Sequence variants of a minibinder against a nitrilase-related carbon-nitrogen hydrolase

The target is a nitrilase-related carbon-nitrogen hydrolase from Gammaproteobacteria, with the sequence: MLRHAGHVLAPAICYESLQASHAEHAAKLGAHVYLASVAKSERGVASAYSHYPMMAKTHSMTVMMANCIGAADNFIGAGLSAIWSSAGELVCSADRFQEALVVYDIRTGEAGVFRLD

The starting design is a minibinder of 63 residues: MTKLEKAEKVLEKFKPDGDLPTLTQKGPVKKNIEVHYVFANNKLIIEVTIDTKKKRFKLKFFN

All structures and outcomes below are computed rather than measured, each effect being judged from a prediction of the binding interface.

The first mutant carries I45→Q, in the binder's third strand, and is predicted to bind worse than the starting design. The isoleucine only grazes target H4 and L9, yet with glutamine the binder cannot be placed reliably on the target. Such light contacts do not explain the loss. The starting design remains the incumbent, the best design so far and the one on which the next mutant is built.

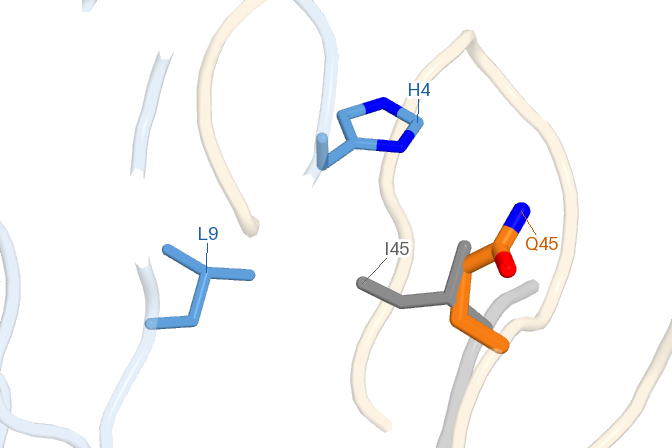
Binder I45→Q is shown beside target H4 and L9, with the old side chain in gray, the new one in orange and target residues in blue. Each close-up shows one of several predicted models, with close polar atoms joined by dashes; the text follows the consensus of the predictions, so the two can differ.

Pairing L23→I in the first strand with N32→D in a loop is predicted to be neutral. Isoleucine keeps the leucine's packing against target M64 and A66 and adds packing against V102. Binder N32 hydrogen-bonds to both the side chain and the backbone of target D73, whereas aspartate keeps only the backbone bond and brings two negative charges together. The pair is not retained.

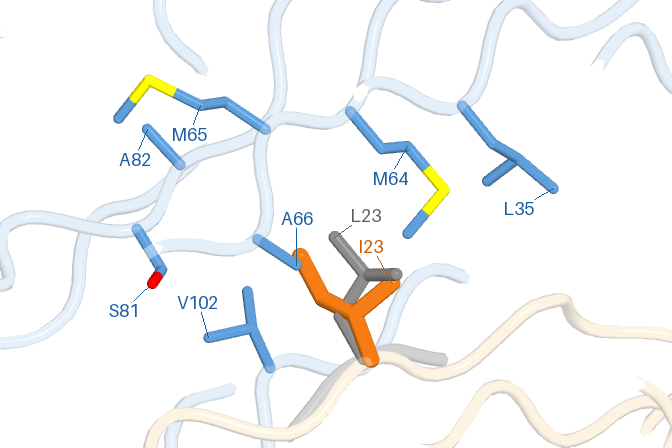
The L23→I edit is shown among target L35, M64, A66, S81 and V102.

On its own, L23→I is predicted to bind better. The backbone hydrogen bond to target V102 persists, and the side chain again packs on V102 as well as M64 and A66, although binder H36 loses a hydrogen bond to the backbone of target A66. Isoleucine branches close to the main chain, a shape that suits strands and apparently fits this hydrophobic patch. Comparison with the previous mutant suggests that N32→D cancels the gain, probably by repelling target D73. The I23 design becomes the incumbent.

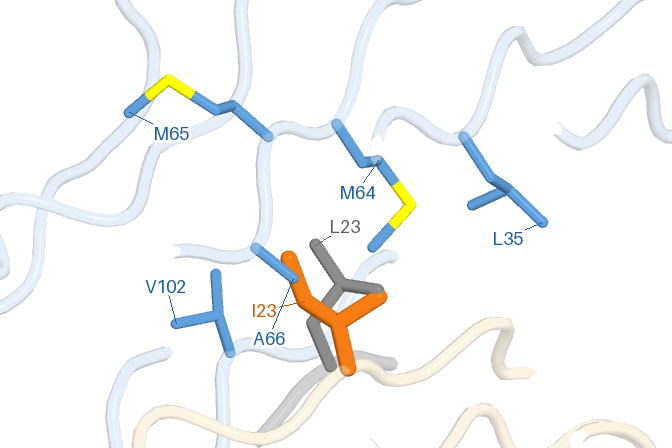
The single edit L23→I is shown with target L35, M64, M65, A66 and V102.

At the same position, I23→K is predicted to be strongly deleterious. No dependable model of the complex emerges, so the lysine's contacts are unknown. A likely cause is the cost of burying a charge among the nonpolar target residues M64, A66 and V102, which offer no compensation for lost water.

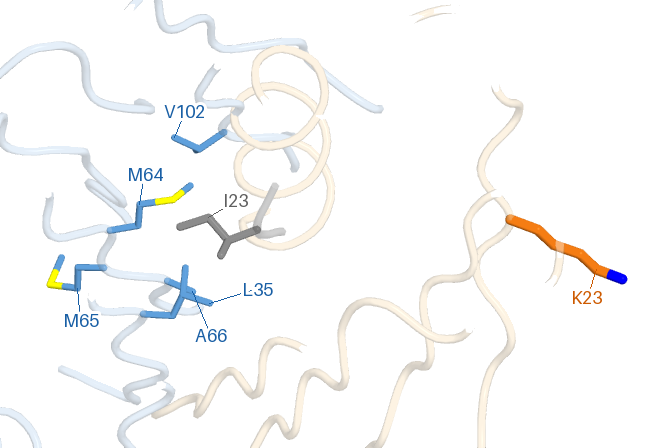
The I23→K variant is laid onto the earlier design's pose, near target L35, M64, A66 and V102.

The I23→Y mutant is predicted to bind worse than the incumbent. Tyrosine merely brushes target M64, L101 and V102, and the backbone hydrogen bond to V102 disappears, as does that between binder P21 and target Y104. The ring seems too bulky for the site and may push the strand away from its partner. I23 stays.

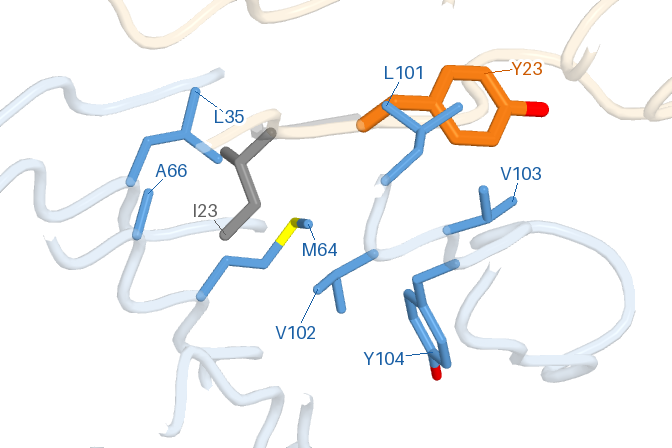
Binder I23→Y is shown with target M64, A66, L101, V102 and Y104.

Two residues earlier in the strand, P21→L is predicted to bind far better. Proline packs only on target I106, while leucine reaches L9, V33 and M64 as well and preserves the backbone hydrogen bond to Y104. Nearby, binder D19 gains packing on target R107. The longer side chain plausibly fills a hydrophobic pocket that the compact proline ring leaves open. L21 joins I23 in the incumbent.

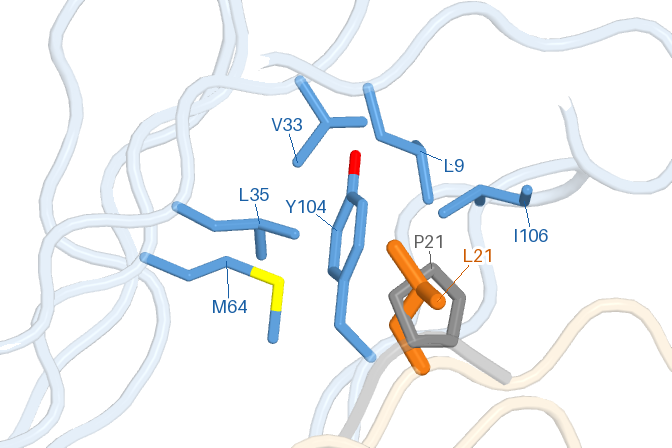
Binder P21→L is shown among target L9, V33, L35, M64, Y104 and I106.

In the second strand, E34→F is predicted to be beneficial. Glutamate rests against target C68 alone, whereas phenylalanine also lies against A72 and F75. This largely nonpolar target loop appears better served by an aromatic ring than by a carboxylate. A few contacts lapse elsewhere, including that of binder L21 with target L9, but F34 is carried forward.

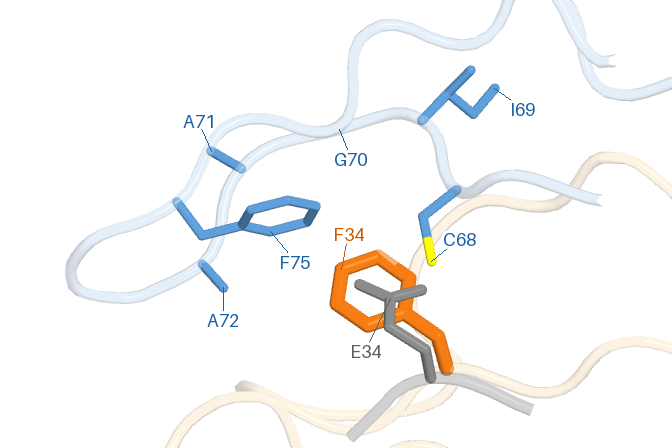
Binder E34→F is shown against target C68 through A72 and F75.

The loop edit D17→H is predicted to weaken binding. Aspartate packs on target R107 and forms a salt bridge with it, despite lying close to the like-charged target D105. Histidine makes only a backbone hydrogen bond to R107. Binder D19 picks up a salt bridge to that arginine but loses its packing on target I106, and the exchange is apparently unfavorable. The incumbent keeps D17.

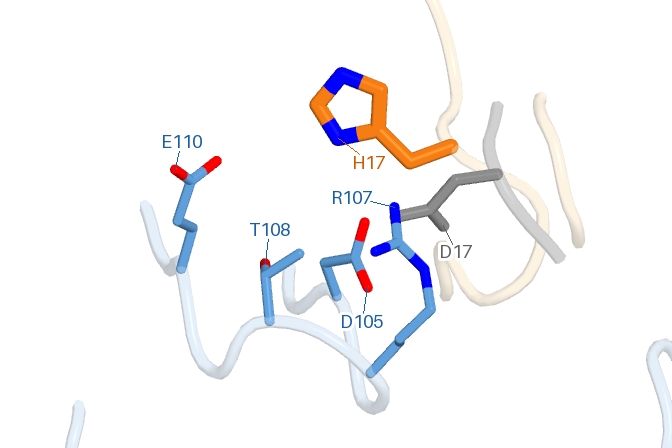
Binder D17→H is shown near target D105, R107, T108 and E110.

With I23→V, the design is predicted to bind worse. Valine retains the backbone hydrogen bond to target V102 and the packing on M64 and A66, but no longer packs against V102. Since valine shares isoleucine's branching and leucine its size, the site seems to reward the two properties together. The edit is set aside.

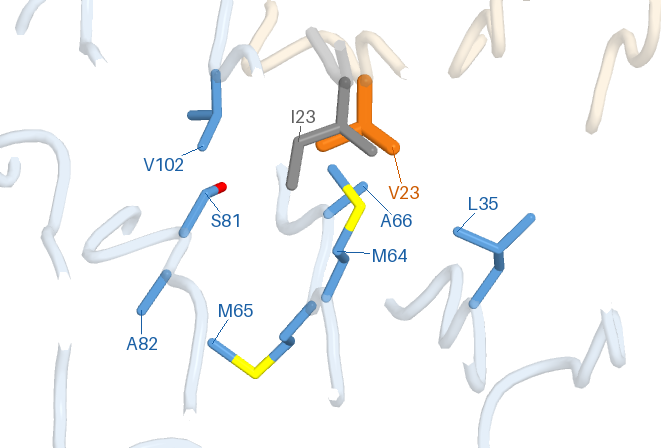
Binder I23→V is shown with target L35, M64, A66, A82 and V102.

Enlarging the second-strand aromatic with F34→W is predicted to be neutral. Tryptophan covers the same target residues, C68, A72 and F75, and adds a hydrogen bond to the backbone of I69. Meanwhile, binder N32 loses packing on target D73, and binder H36 on target A66, which may offset the new bond. F34 remains in place.

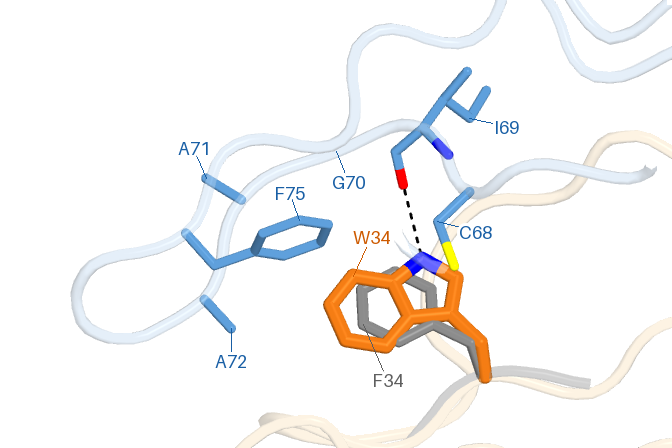
Binder F34→W is shown beside target C68, I69, A72 and F75.

A double mutant combining K31→H in a loop with I46→K in the third strand is predicted to be deleterious. Histidine replaces the salt bridge to target D73 with a hydrogen bond, and packs on A72 and D73. K46 gives up the isoleucine's contact with target L2, instead packing on P11 and hydrogen-bonding to S37 and the backbone of L35. Either the lost charge pair or the new charge in a partly hydrophobic region could be responsible, and this mutant cannot separate them. Neither edit is kept.

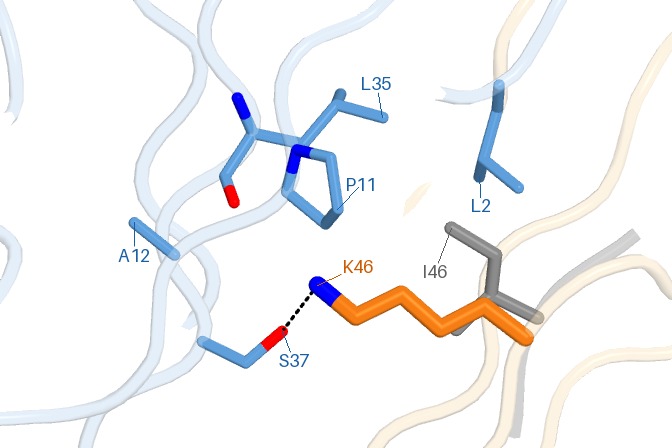
The I46→K edit is shown with target L2, P11, A12, L35 and S37.

F34→Y leaves predicted binding about the same. Tyrosine packs on target C68 and F75, loses A72 and forms a hydrogen bond to the backbone of G70. All three aromatic residues tried here thus fare alike, suggesting that a ring against C68 and F75 matters more than an added polar bond. The incumbent is unchanged.

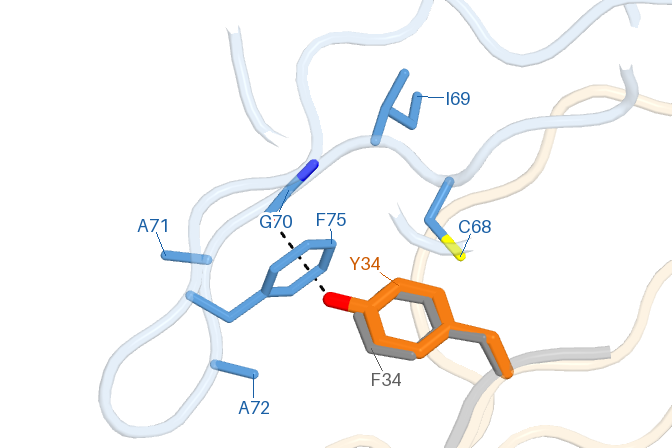
Binder F34→Y is shown beside target C68, G70, A72 and F75.

Just before the first strand, D19→E is predicted to make no appreciable difference. Both acids hydrogen-bond to target H7, pack on H7 and R107, and pair through their backbone with I106. Glutamate avoids the close approach to the negative target D105 but also gives up packing on I106. The position appears to tolerate either length, and D19 is retained.

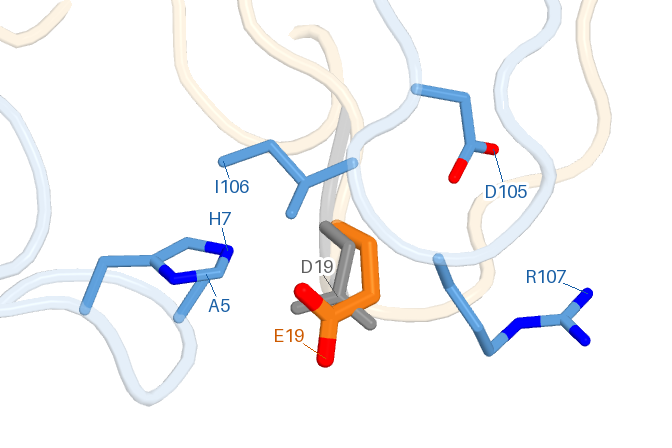
Binder D19→E is shown among target A5, H7, D105, I106 and R107.

The mutant bearing Q25→K in the first strand and F57→M in the fourth is predicted to bind far worse. Glutamine hydrogen-bonds to the backbones of target L80, S81, D95 and Q98 and to the S81 side chain, while its own backbone pairs with A100. Lysine loses this whole network and only skims target I69 and E99. Methionine keeps the phenylalanine's contact with target I13 but trades C14 and V38 for S37. The edits are not tested separately, though the lost network is a plausible cause: an amide can both donate and accept hydrogen bonds, whereas lysine's charged tip can only donate. Both edits are discarded.

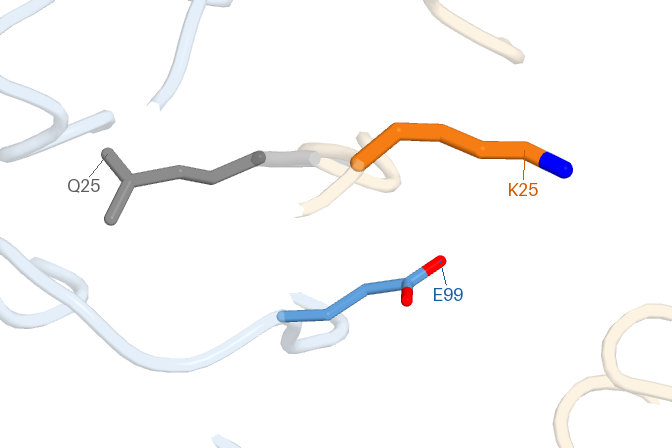
The Q25→K edit is shown near target E99, with the old binder laid onto the new pose.

Together, K26→L in the loop after the first strand and A40→F in the second strand are predicted to improve binding. Leucine preserves the backbone hydrogen bond with target I69 and adds packing on E99. Phenylalanine extends the alanine's contact with target H4 to A5 and H7, and elsewhere binder L21 gains packing on target L9 and L35. Both edits may bury more surface, so neither can take sole credit. Both enter the incumbent.

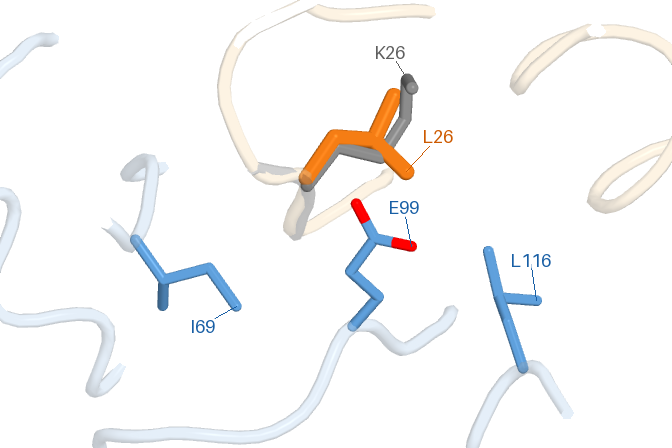
The K26→L edit is shown with target I69, E99 and L116.

In the fourth strand, F61→I is predicted to be neutral. Phenylalanine lies against target L2 and P11, while isoleucine reaches only L2. The P11 contact therefore seems to contribute little, and the incumbent keeps F61.

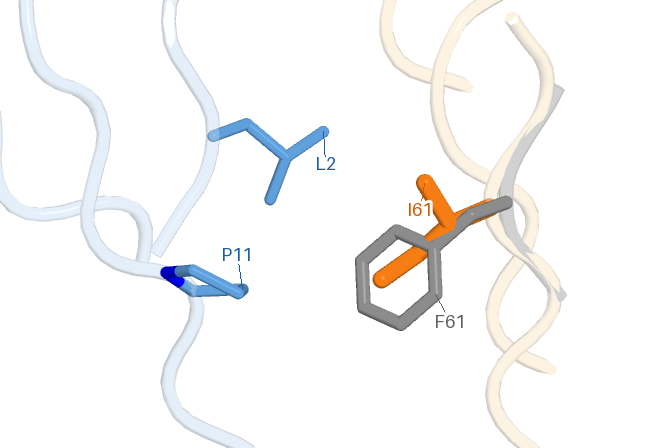
Binder F61→I is shown beside target L2 and P11.

The best design overall carries P21→L, L23→I, K26→L, E34→F and A40→F, and is predicted to bind far better than the start, with a confidently modelled interface. Its sequence is: MTKLEKAEKVLEKFKPDGDLLTITQLGPVKKNIFVHYVFFNNKLIIEVTIDTKKKRFKLKFFN

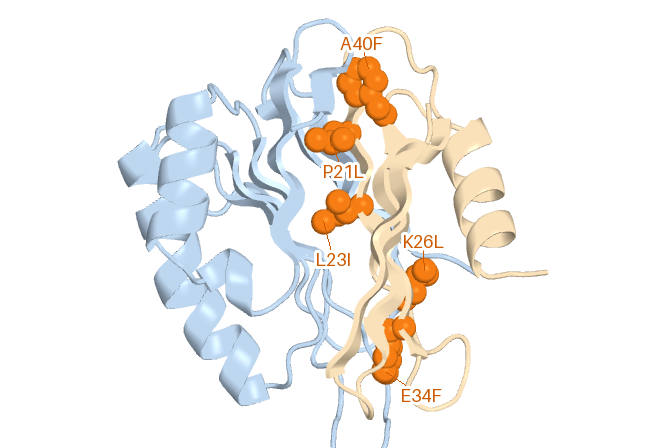
The whole final complex is shown with the target in pale blue, the binder in pale orange and the side chains that differ from the start as orange spheres.

The predictions favor a binder whose first strand pairs with the target backbone at A100, V102 and Y104 and presents well-fitted side chains along it. Leucine at binder position 21 reaches the pocket around target V33, M64 and I106. Isoleucine is the best residue tried at 23, against target M64, A66 and V102, and glutamine at 25 supplies a network of hydrogen bonds. Beyond this strand, the models favor an aromatic ring at 34 against target C68 and F75 and, as a pair, leucine at 26 with phenylalanine at 40. They also support keeping binder D17 near target R107, binder K31 and N32 near target D73, and the isoleucines at 45 and 46. Position 19 accepts either acid, and 61 either phenylalanine or isoleucine.

The predictions argue against lysine, tyrosine or valine at binder position 23, histidine at 17, glutamine at 45 and an acid at 32 facing target D73. Lysine at 25 or 46 is also best avoided, although that evidence, like the case for keeping K31, comes only from double mutants.